The binder covers a patch of β-strands and adjoining loops on an AsmA-like C-terminal domain-containing protein from Bacteroidales. The surface mixes exposed hydrophobic side chains with charged and polar ones.

Target sequence: MEIKYKLQSIAETEFKINYDLDYSGLNRDKLQIQVGHEIKPVMDSDKIVIKAKVTILYEDGWIILATNTILMTFGLSPIKDVITVKGDGTFIAKNHLIIDTFLGAAIGALRGVFMKNLKGSPLENCYIPLIPLESVRPKGK

The binder is a nanobody of 114 residues, numbered sequentially rather than by an antibody scheme.

Starting sequence: QVQLVESGGGLVQAGGSLRLSCAASGSNISGYTNGWYRQAPGKQRELVAAINPLGIIKYADSVKGRFTLSRDNAKNTVYLQMNSLKPEDTAVYYCNVRNFRRYWGQGTQVTVSS

Structure prediction before any mutation:
């Protein structure tokens, strides 16, 4: 059985920087970078939509300095050979390598978009760190 | 863009309990600071309790040990359990979500009779 996939689209849906803060005293070693994702299979269209989001937190999480969100859509044919959707709407990946590839692409794209968006800002050179794919793999979703 | 709806206020005897709920729509609140403020007549609005994106909670000194804040991310809802209520807790209680702006609910009245 031949499985085919391709990137269909990338869309940035959110980017904001907190400009109300005085950055002159910012301790960059105290920044916390939180990365999250959401994977939504669209079984009747042979698609997977991945939402990837990054947030920079400061002051032990009490201040949000920046946020950036993208949506990436992948074609995956035939999706039923890779994904099984359960009765409760969650899914199981039969082949985690394909999903890992899509997650890696989404996080990588977000890293590049975020770097570009932060250029010239007080948060320039804040990067999404390298993340082992095993740590971002879906846990039964 | 965030809509907040408070519920659970009312009249209660001193020493009683109430549970306030704040249901949010339009945005996922778990990535932001969420909380409760209150305002008594003629006073400034004051923080009661807040929870941040890391799950860290802080309380006003006047309510520590009596009030418990919690968040149900699946329901996009924040709760304030108020125990051992005192007449001084009488106020309009406002749900708040803060990201780059502050979003407020309409307020719910809590009245504690002696």
């Amino acid at each position: 059985m031949e499985i085919k996939y391709k990137l269909q689209s990338i869309a940035e849906t959110e980017f904001k920087i907190n400009y109300d803060l005085d950055y002159s005293g910012l301790n960059r070693d105290k920044l916390q970078i939180q990365v999250g994702h959401e994977i939504k299979p669209v079984m009747d269209s042979d698609k997977i939509v991945i939402k990837a989001k990054v947030t920079i937190l400061y002051e032990d999480g009490w201040i949000i300095l920046a946020t950036n969100t993208i949506l990436m859509t992948f074609g995956l044919s035939p999706i039923k050979d890779v994904i099984t959707v359960k009765g409760d709407g969650t899914f199981i990946a039969k082949n985690h390598l394909i999903i890992d590839t899509f997650l890696g692409a989404a996080i990588g794209a977000l890293r590049g978009v975020f770097m570009k968006n932060l250029k010239g800002s007080p948060l320039e050179n804040c990067y999404i760190p390298l993340i082992p794919l095993e740590s971002v793999r879906p846990k039964g979703k | 863009q965030v809509q907040l709806v408070e519920s659970g206020g009312g009249l209660v005897q001193a020493g009683g309990s109430l549970r306030l709920s704040c249901a949010a729509s339009g945005s996922n609140i778990s990535g932001y600071t969420n909380g409760w403020y209150r305002q008594a007549p003629g006073k400034q609005r004051e923080l009661v309790a807040a929870i941040n994106p890391l799950g860290i909670i802080k309380y006003a000194d006047s309510v520590k040990g009596r009030f418990t804040l919690s968040r149900d991310n699946a329901k996009n809802t924040v709760y304030l359990q108020m125990n051992s209520l005192k007449p001084e807790d009488t106020a309009v209680y406002y749900c708040n979500v803060r990201n780059f702006r502050r979003y407020w609910g309409q307020g719910t009245q809590v009245t504690v009779s002696s």

All structures and binding outcomes here are computed, with nothing measured in the lab. Each trial changes the parent, meaning the best design so far. Changed residues always belong to the binder, and the contacts given for them belong to the target.

Trial 1 is Leu54Asn+Ile56Lys, both in CDR2. Leu54 rests against the target's Leu57, Asp60 and Gly61, and Ile56 against Trp62. The predicted affinity trails the parent's by a wide margin. No reliable pose emerges. Two hydrophobic contacts turn polar at once, and either could be responsible.

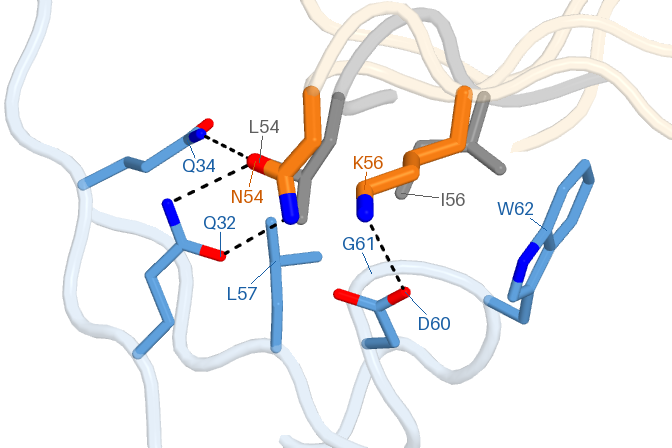
Leu54Asn+Ile56Lys near target Leu57, Asp60, Gly61 and Trp62, with old side chains gray, new ones orange and target residues blue. The close-ups each come from a single predicted structure, whose polar contacts are dashed; the description keeps to bonds found in a majority of the models.

Trial 2, Tyr32Ser+Leu54Lys, replaces that leucine along with a CDR1 tyrosine that grazes Glu14, Lys53 and Ile64. The pair is likely very detrimental to binding. The complex cannot be placed with confidence; a charge may be a poor substitute for leucine beside the target's Leu57.

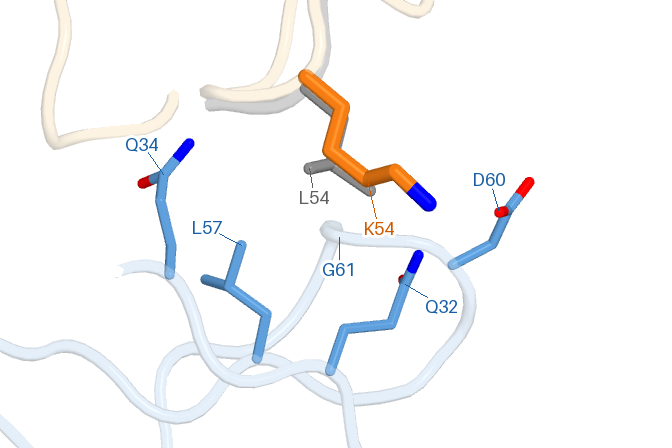
Leu54Lys laid onto the parent's pose, near target Leu57, Asp60 and Gly61.

Trial 3 is Lys58Arg+Phe100Leu. Lys58 in CDR2 lies against Trp62, while Phe100 in CDR3 spans Lys16 to Asn18 and Ile64 to Thr67. The variant looks like a far worse binder in the prediction. Its pose is uncertain, but leucine plausibly cannot cover both stretches as a flat ring does.

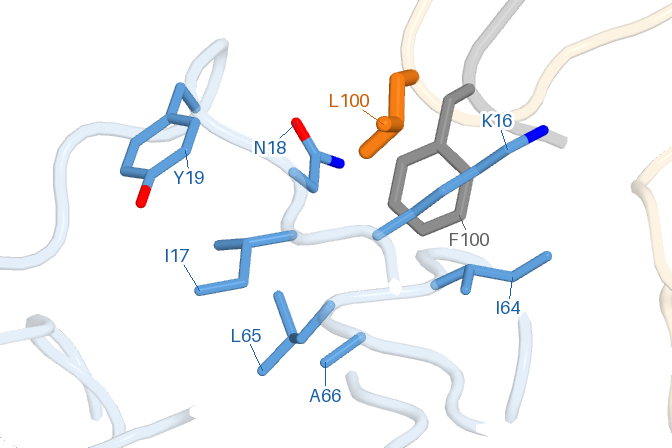
Phe100Leu among target Lys16 to Tyr19 and Ile64 to Ala66.

Trial 4, Pro53Val+Phe100Thr, alters the same phenylalanine and the CDR2 proline that touches Leu57. This renders the binder less sticky in the model. There is no dependable pose to inspect. Threonine offers little hydrophobic surface, and losing proline may loosen the loop.

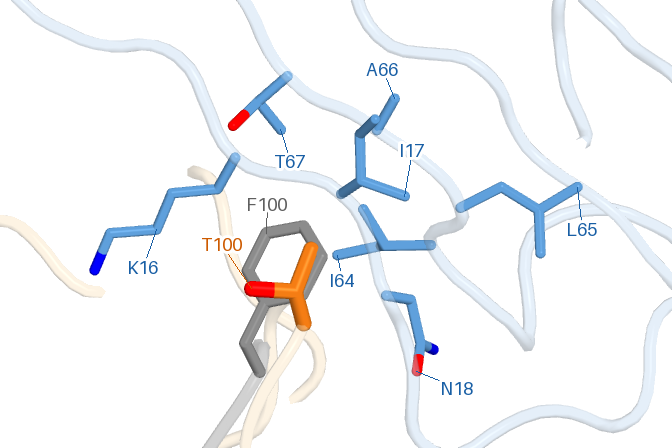
Phe100Thr among target Lys16 to Asn18 and Ile64 to Thr67.

Trial 5 is Tyr32Phe+Asn52Phe. Tyr32 has only its glancing contacts, whereas Asn52 in CDR2 hydrogen-bonds to the Asp60 backbone and sits against Gly61 and Trp62. The result is a steep predicted decline in binding. No convincing complex forms, perhaps because phenylalanine cannot make that bond and crowds the target's loop.

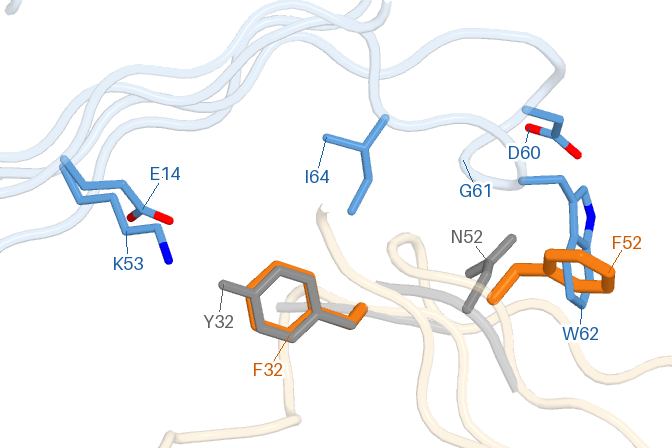
Tyr32Phe+Asn52Phe laid onto the parent's pose, near target Lys53, Asp60 to Trp62 and Ile64.

Trial 6, Gly31Trp+Asn52Ser, changes that asparagine and a CDR1 glycine that just reaches Ile64. The computed affinity falls short of the parent's. The binder adopts a different pose, with Trp31 against Lys16, Ile17, Asn18 and Ile64, and a backbone hydrogen bond to Ile64. Ser52 only brushes Gly61. Tryptophan seems to claim the surface Phe100 occupies in the parent, without making up for the lost CDR2 contacts.

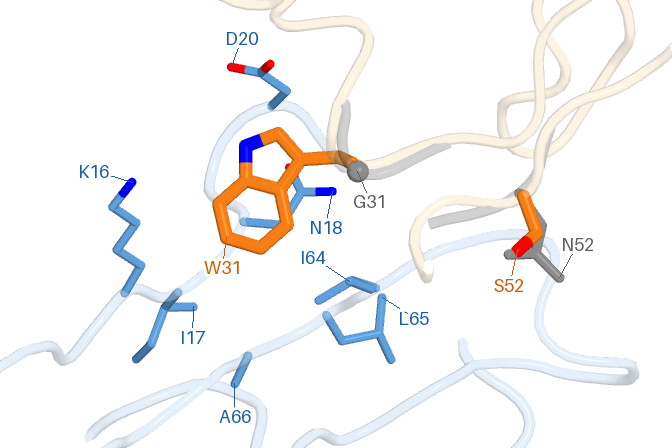
Gly31Trp+Asn52Ser near target Lys16 to Asn18 and Ile64, with the parent laid onto the new pose.

Trial 7 is Tyr32Ser+Arg101Gly. Tyr32 skims Glu14, Lys53 and Ile64, and Arg101 in CDR3 has no lasting contact. The pair is likely neutral for binding, and the parent stays. Ser32 still grazes Ile64, and Gly101 makes no steady contact. Both old side chains appear dispensable, which points to Leu54Lys as the problem in trial 2.

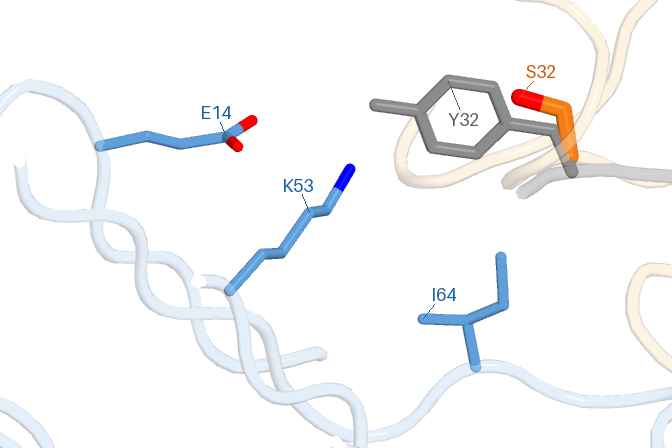
Tyr32Ser near target Glu14, Lys53 and Ile64.

Trial 8 is Gly31Asp+Thr33Val, in CDR1. Gly31 lightly touches Ile64, and Thr33 leans on Trp62. The variant is modelled as a better binder and becomes the parent. Asp31 forms a salt bridge with the target's Lys53, while Val33 keeps the Trp62 contact with a methyl in place of a hydroxyl. Both the charge pair and the more hydrophobic contact could contribute.

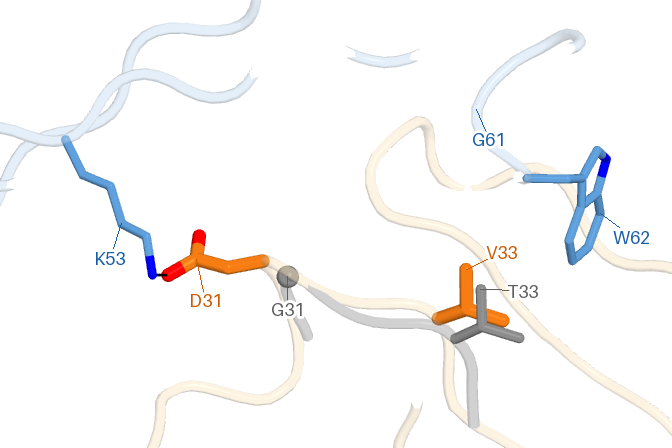
Gly31Asp+Thr33Val with target Lys53, Gly61 and Trp62.

Trial 9 is Tyr32Asp+Ile56Lys. In the new parent Tyr32 rests on Ile64, and Ile56 on Trp62. These changes make the binder stickier in the prediction, and both are carried forward. Asp32 has only faint contact with Ile64, while Lys56 trades Trp62 for a salt bridge with Asp60. That bridge is the likelier source of the gain, though it is not tested alone. Since lysine can work here, Leu54Asn becomes the main suspect in trial 1.

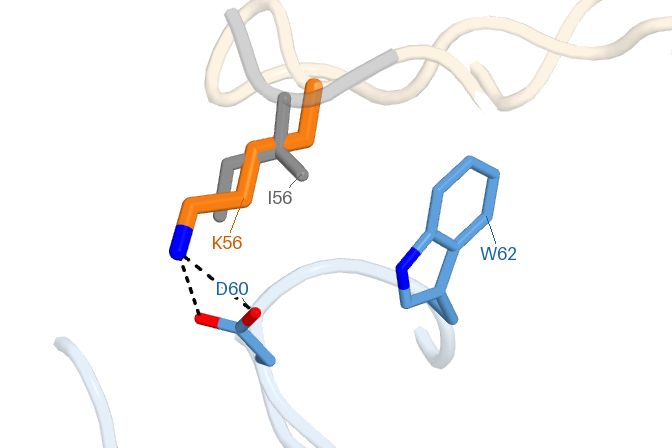
Ile56Lys beside target Asp60 and Trp62.

Trial 10, Ala50Arg+Phe100Pro, changes a CDR2 alanine touching Trp62 and the phenylalanine bridging the Lys16 and Ile64 stretches. What follows is a predicted drop in binding. Arg50 still meets Trp62, but Pro100 keeps only Asn18, and the parent's hydrogen bond from Arg98 in CDR3 to the Trp62 backbone disappears. Proline probably both strips away packing and reshapes CDR3.

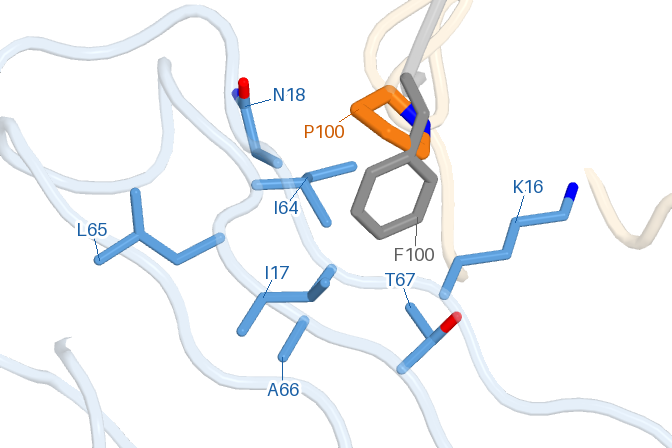
Phe100Pro among target Lys16 to Asn18 and Ile64 to Thr67.

Trial 11 is Pro53Leu+Phe100His, replacing the proline on Leu57 and the ring across those two stretches. The expected affinity is far below the parent's. Leu53 keeps Leu57 and adds Ile64, but His100 holds only Lys16 and Asn18. A smaller, polar ring seems ill suited to the hydrophobic Ile64 strand.

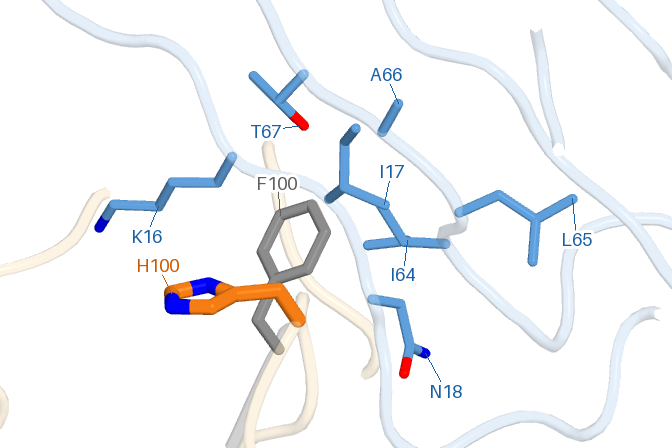
Phe100His among target Lys16 to Asn18 and Ile64 to Thr67.

Trial 12 is Leu54Lys+Gly55Val, in CDR2. Leu54 now touches Gln34, Leu57 and Gly61, and Gly55 has no regular contact. The pair is likely detrimental to binding. Lys54 hydrogen-bonds to Gln32, forms a salt bridge with Asp60 and still meets Leu57 and Gly61. The binder's Lys56 gains contact with Trp62, while Val55 stays clear of the target. These contacts do not explain the loss; partly burying a charge, or straining the turn with valine, might.

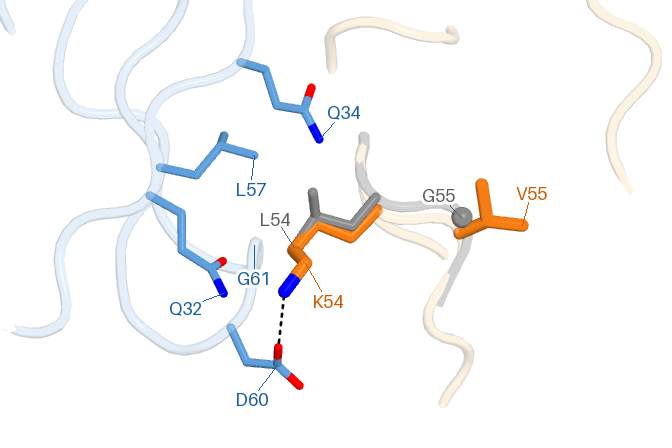
Leu54Lys+Gly55Val near target Gln32, Gln34, Leu57, Asp60 and Gly61.

Trial 13 is Lys58Arg+Phe100Tyr. Lys58 lies on Trp62, and Phe100 retains its broad footprint. The variant looks like a worse binder by computation. Arg58 preserves the Trp62 contact, but Tyr100 reaches only Lys16 and Thr67. The added hydroxyl may keep the ring from seating.

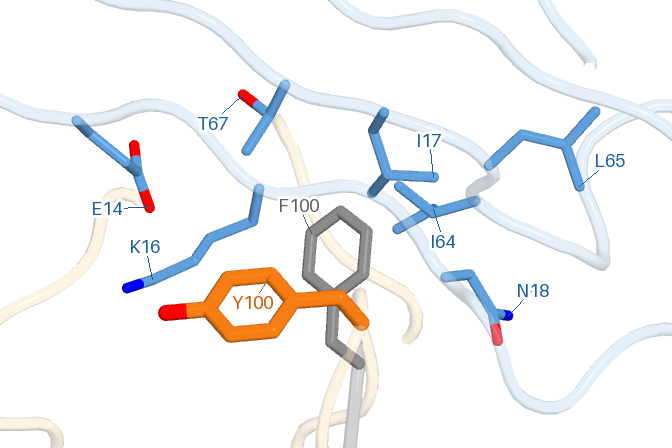
Phe100Tyr among target Lys16 to Asn18, Ile64, Leu65 and Thr67.

Trial 14, Asn52Leu+Lys56Trp, replaces both residues that bond to Asp60, one to its backbone and one to its carboxylate. This leaves the binder much less sticky in the model. No trustworthy pose results, and neither new side chain is likely to reproduce those bonds.

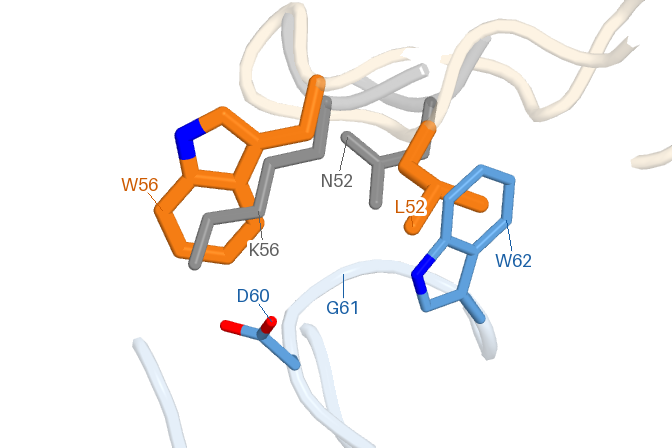
Asn52Leu+Lys56Trp laid onto the parent's pose, near target Asp60, Gly61 and Trp62.

Trial 15 is Pro53His+Leu54Arg. Both old residues contact Leu57, and Leu54 also meets Gln34 and Gly61. The prediction is a sharp decline in binding. The pose is unresolved, possibly because two bulky polar groups now face a hydrophobic spot.

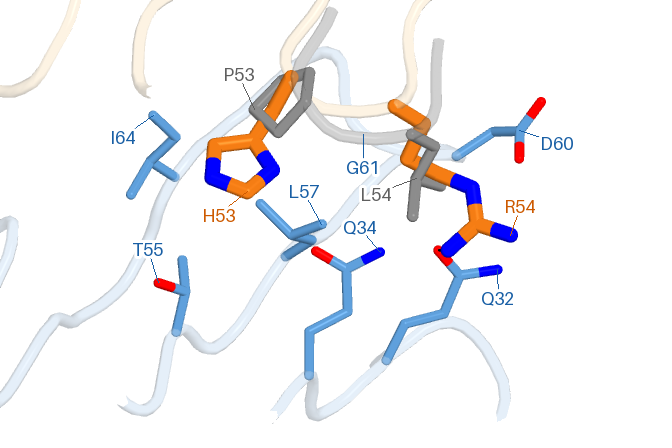
Pro53His+Leu54Arg near target Gln34, Leu57, Asp60 and Gly61.

Trial 16 is Arg98Thr+Phe100Trp, in CDR3. Arg98 bonds to the Trp62 backbone, and Phe100 covers the Lys16 and Ile64 stretches. The predicted affinity is lower than the parent's. Trp100 keeps all of phenylalanine's contacts, while Thr98 merely grazes Ile64. The missing hydrogen bond is the more evident explanation, though tryptophan's bulk may also cost something.

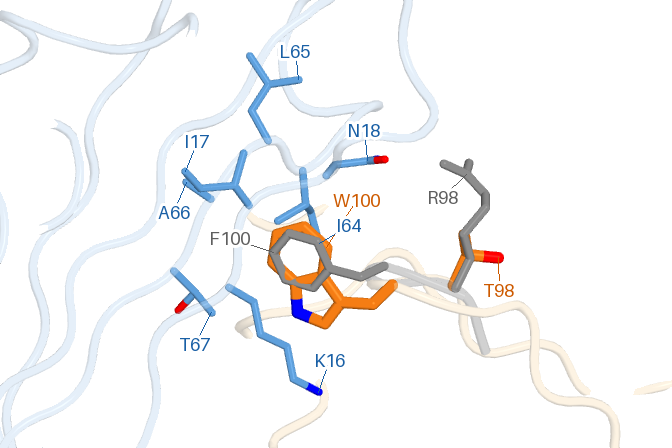
Arg98Thr+Phe100Trp near target Lys16 to Asn18 and Ile64 to Thr67.

The best design overall comes from trial 9 and carries Gly31Asp+Tyr32Asp+Thr33Val+Ile56Lys. It is predicted to bind far better than the start, with moderate confidence in the modelled interface.

Final sequence: QVQLVESGGGLVQAGGSLRLSCAASGSNISDDVNGWYRQAPGKQRELVAAINPLGKIKYADSVKGRFTLSRDNAKNTVYLQMNSLKPEDTAVYYCNVRNFRRYWGQGTQVTVSS

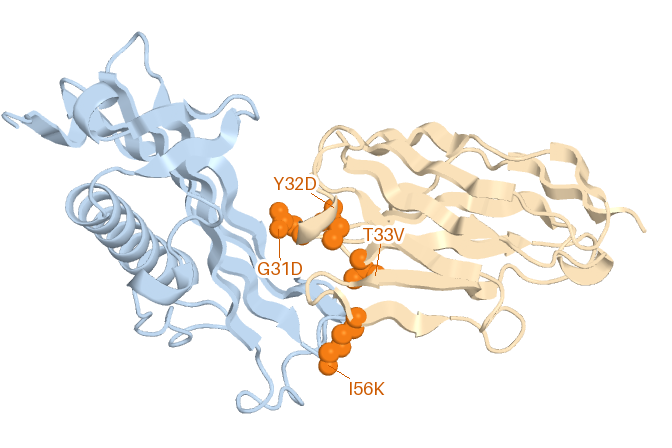
The whole final complex, with the target pale blue, the binder pale orange and side chains that differ from the start as orange spheres.

The predictions favor a binder that keeps its hydrophobic contacts and adds complementary charges around them. Phenylalanine at binder position 100 spans the target's Lys16 to Asn18 and Ile64 to Thr67, and only tryptophan reproduces that footprint. Pro53 and Leu54 cover the target's Leu57, while Val33, Ala50 and Lys58 surround its Trp62. Asn52 and Arg98 supply hydrogen bonds to the target backbone at Asp60 and Trp62. An acid at binder position 31 pairs with the target's Lys53, and a lysine at 56 with its Asp60. Binder positions 32 and 101 appear tolerant.

The predictions argue against small or polar residues at 100, polar or charged ones at 54, replacing Pro53, and giving up either backbone hydrogen bond. Because every trial pairs two changes, these preferences for single positions remain inferences.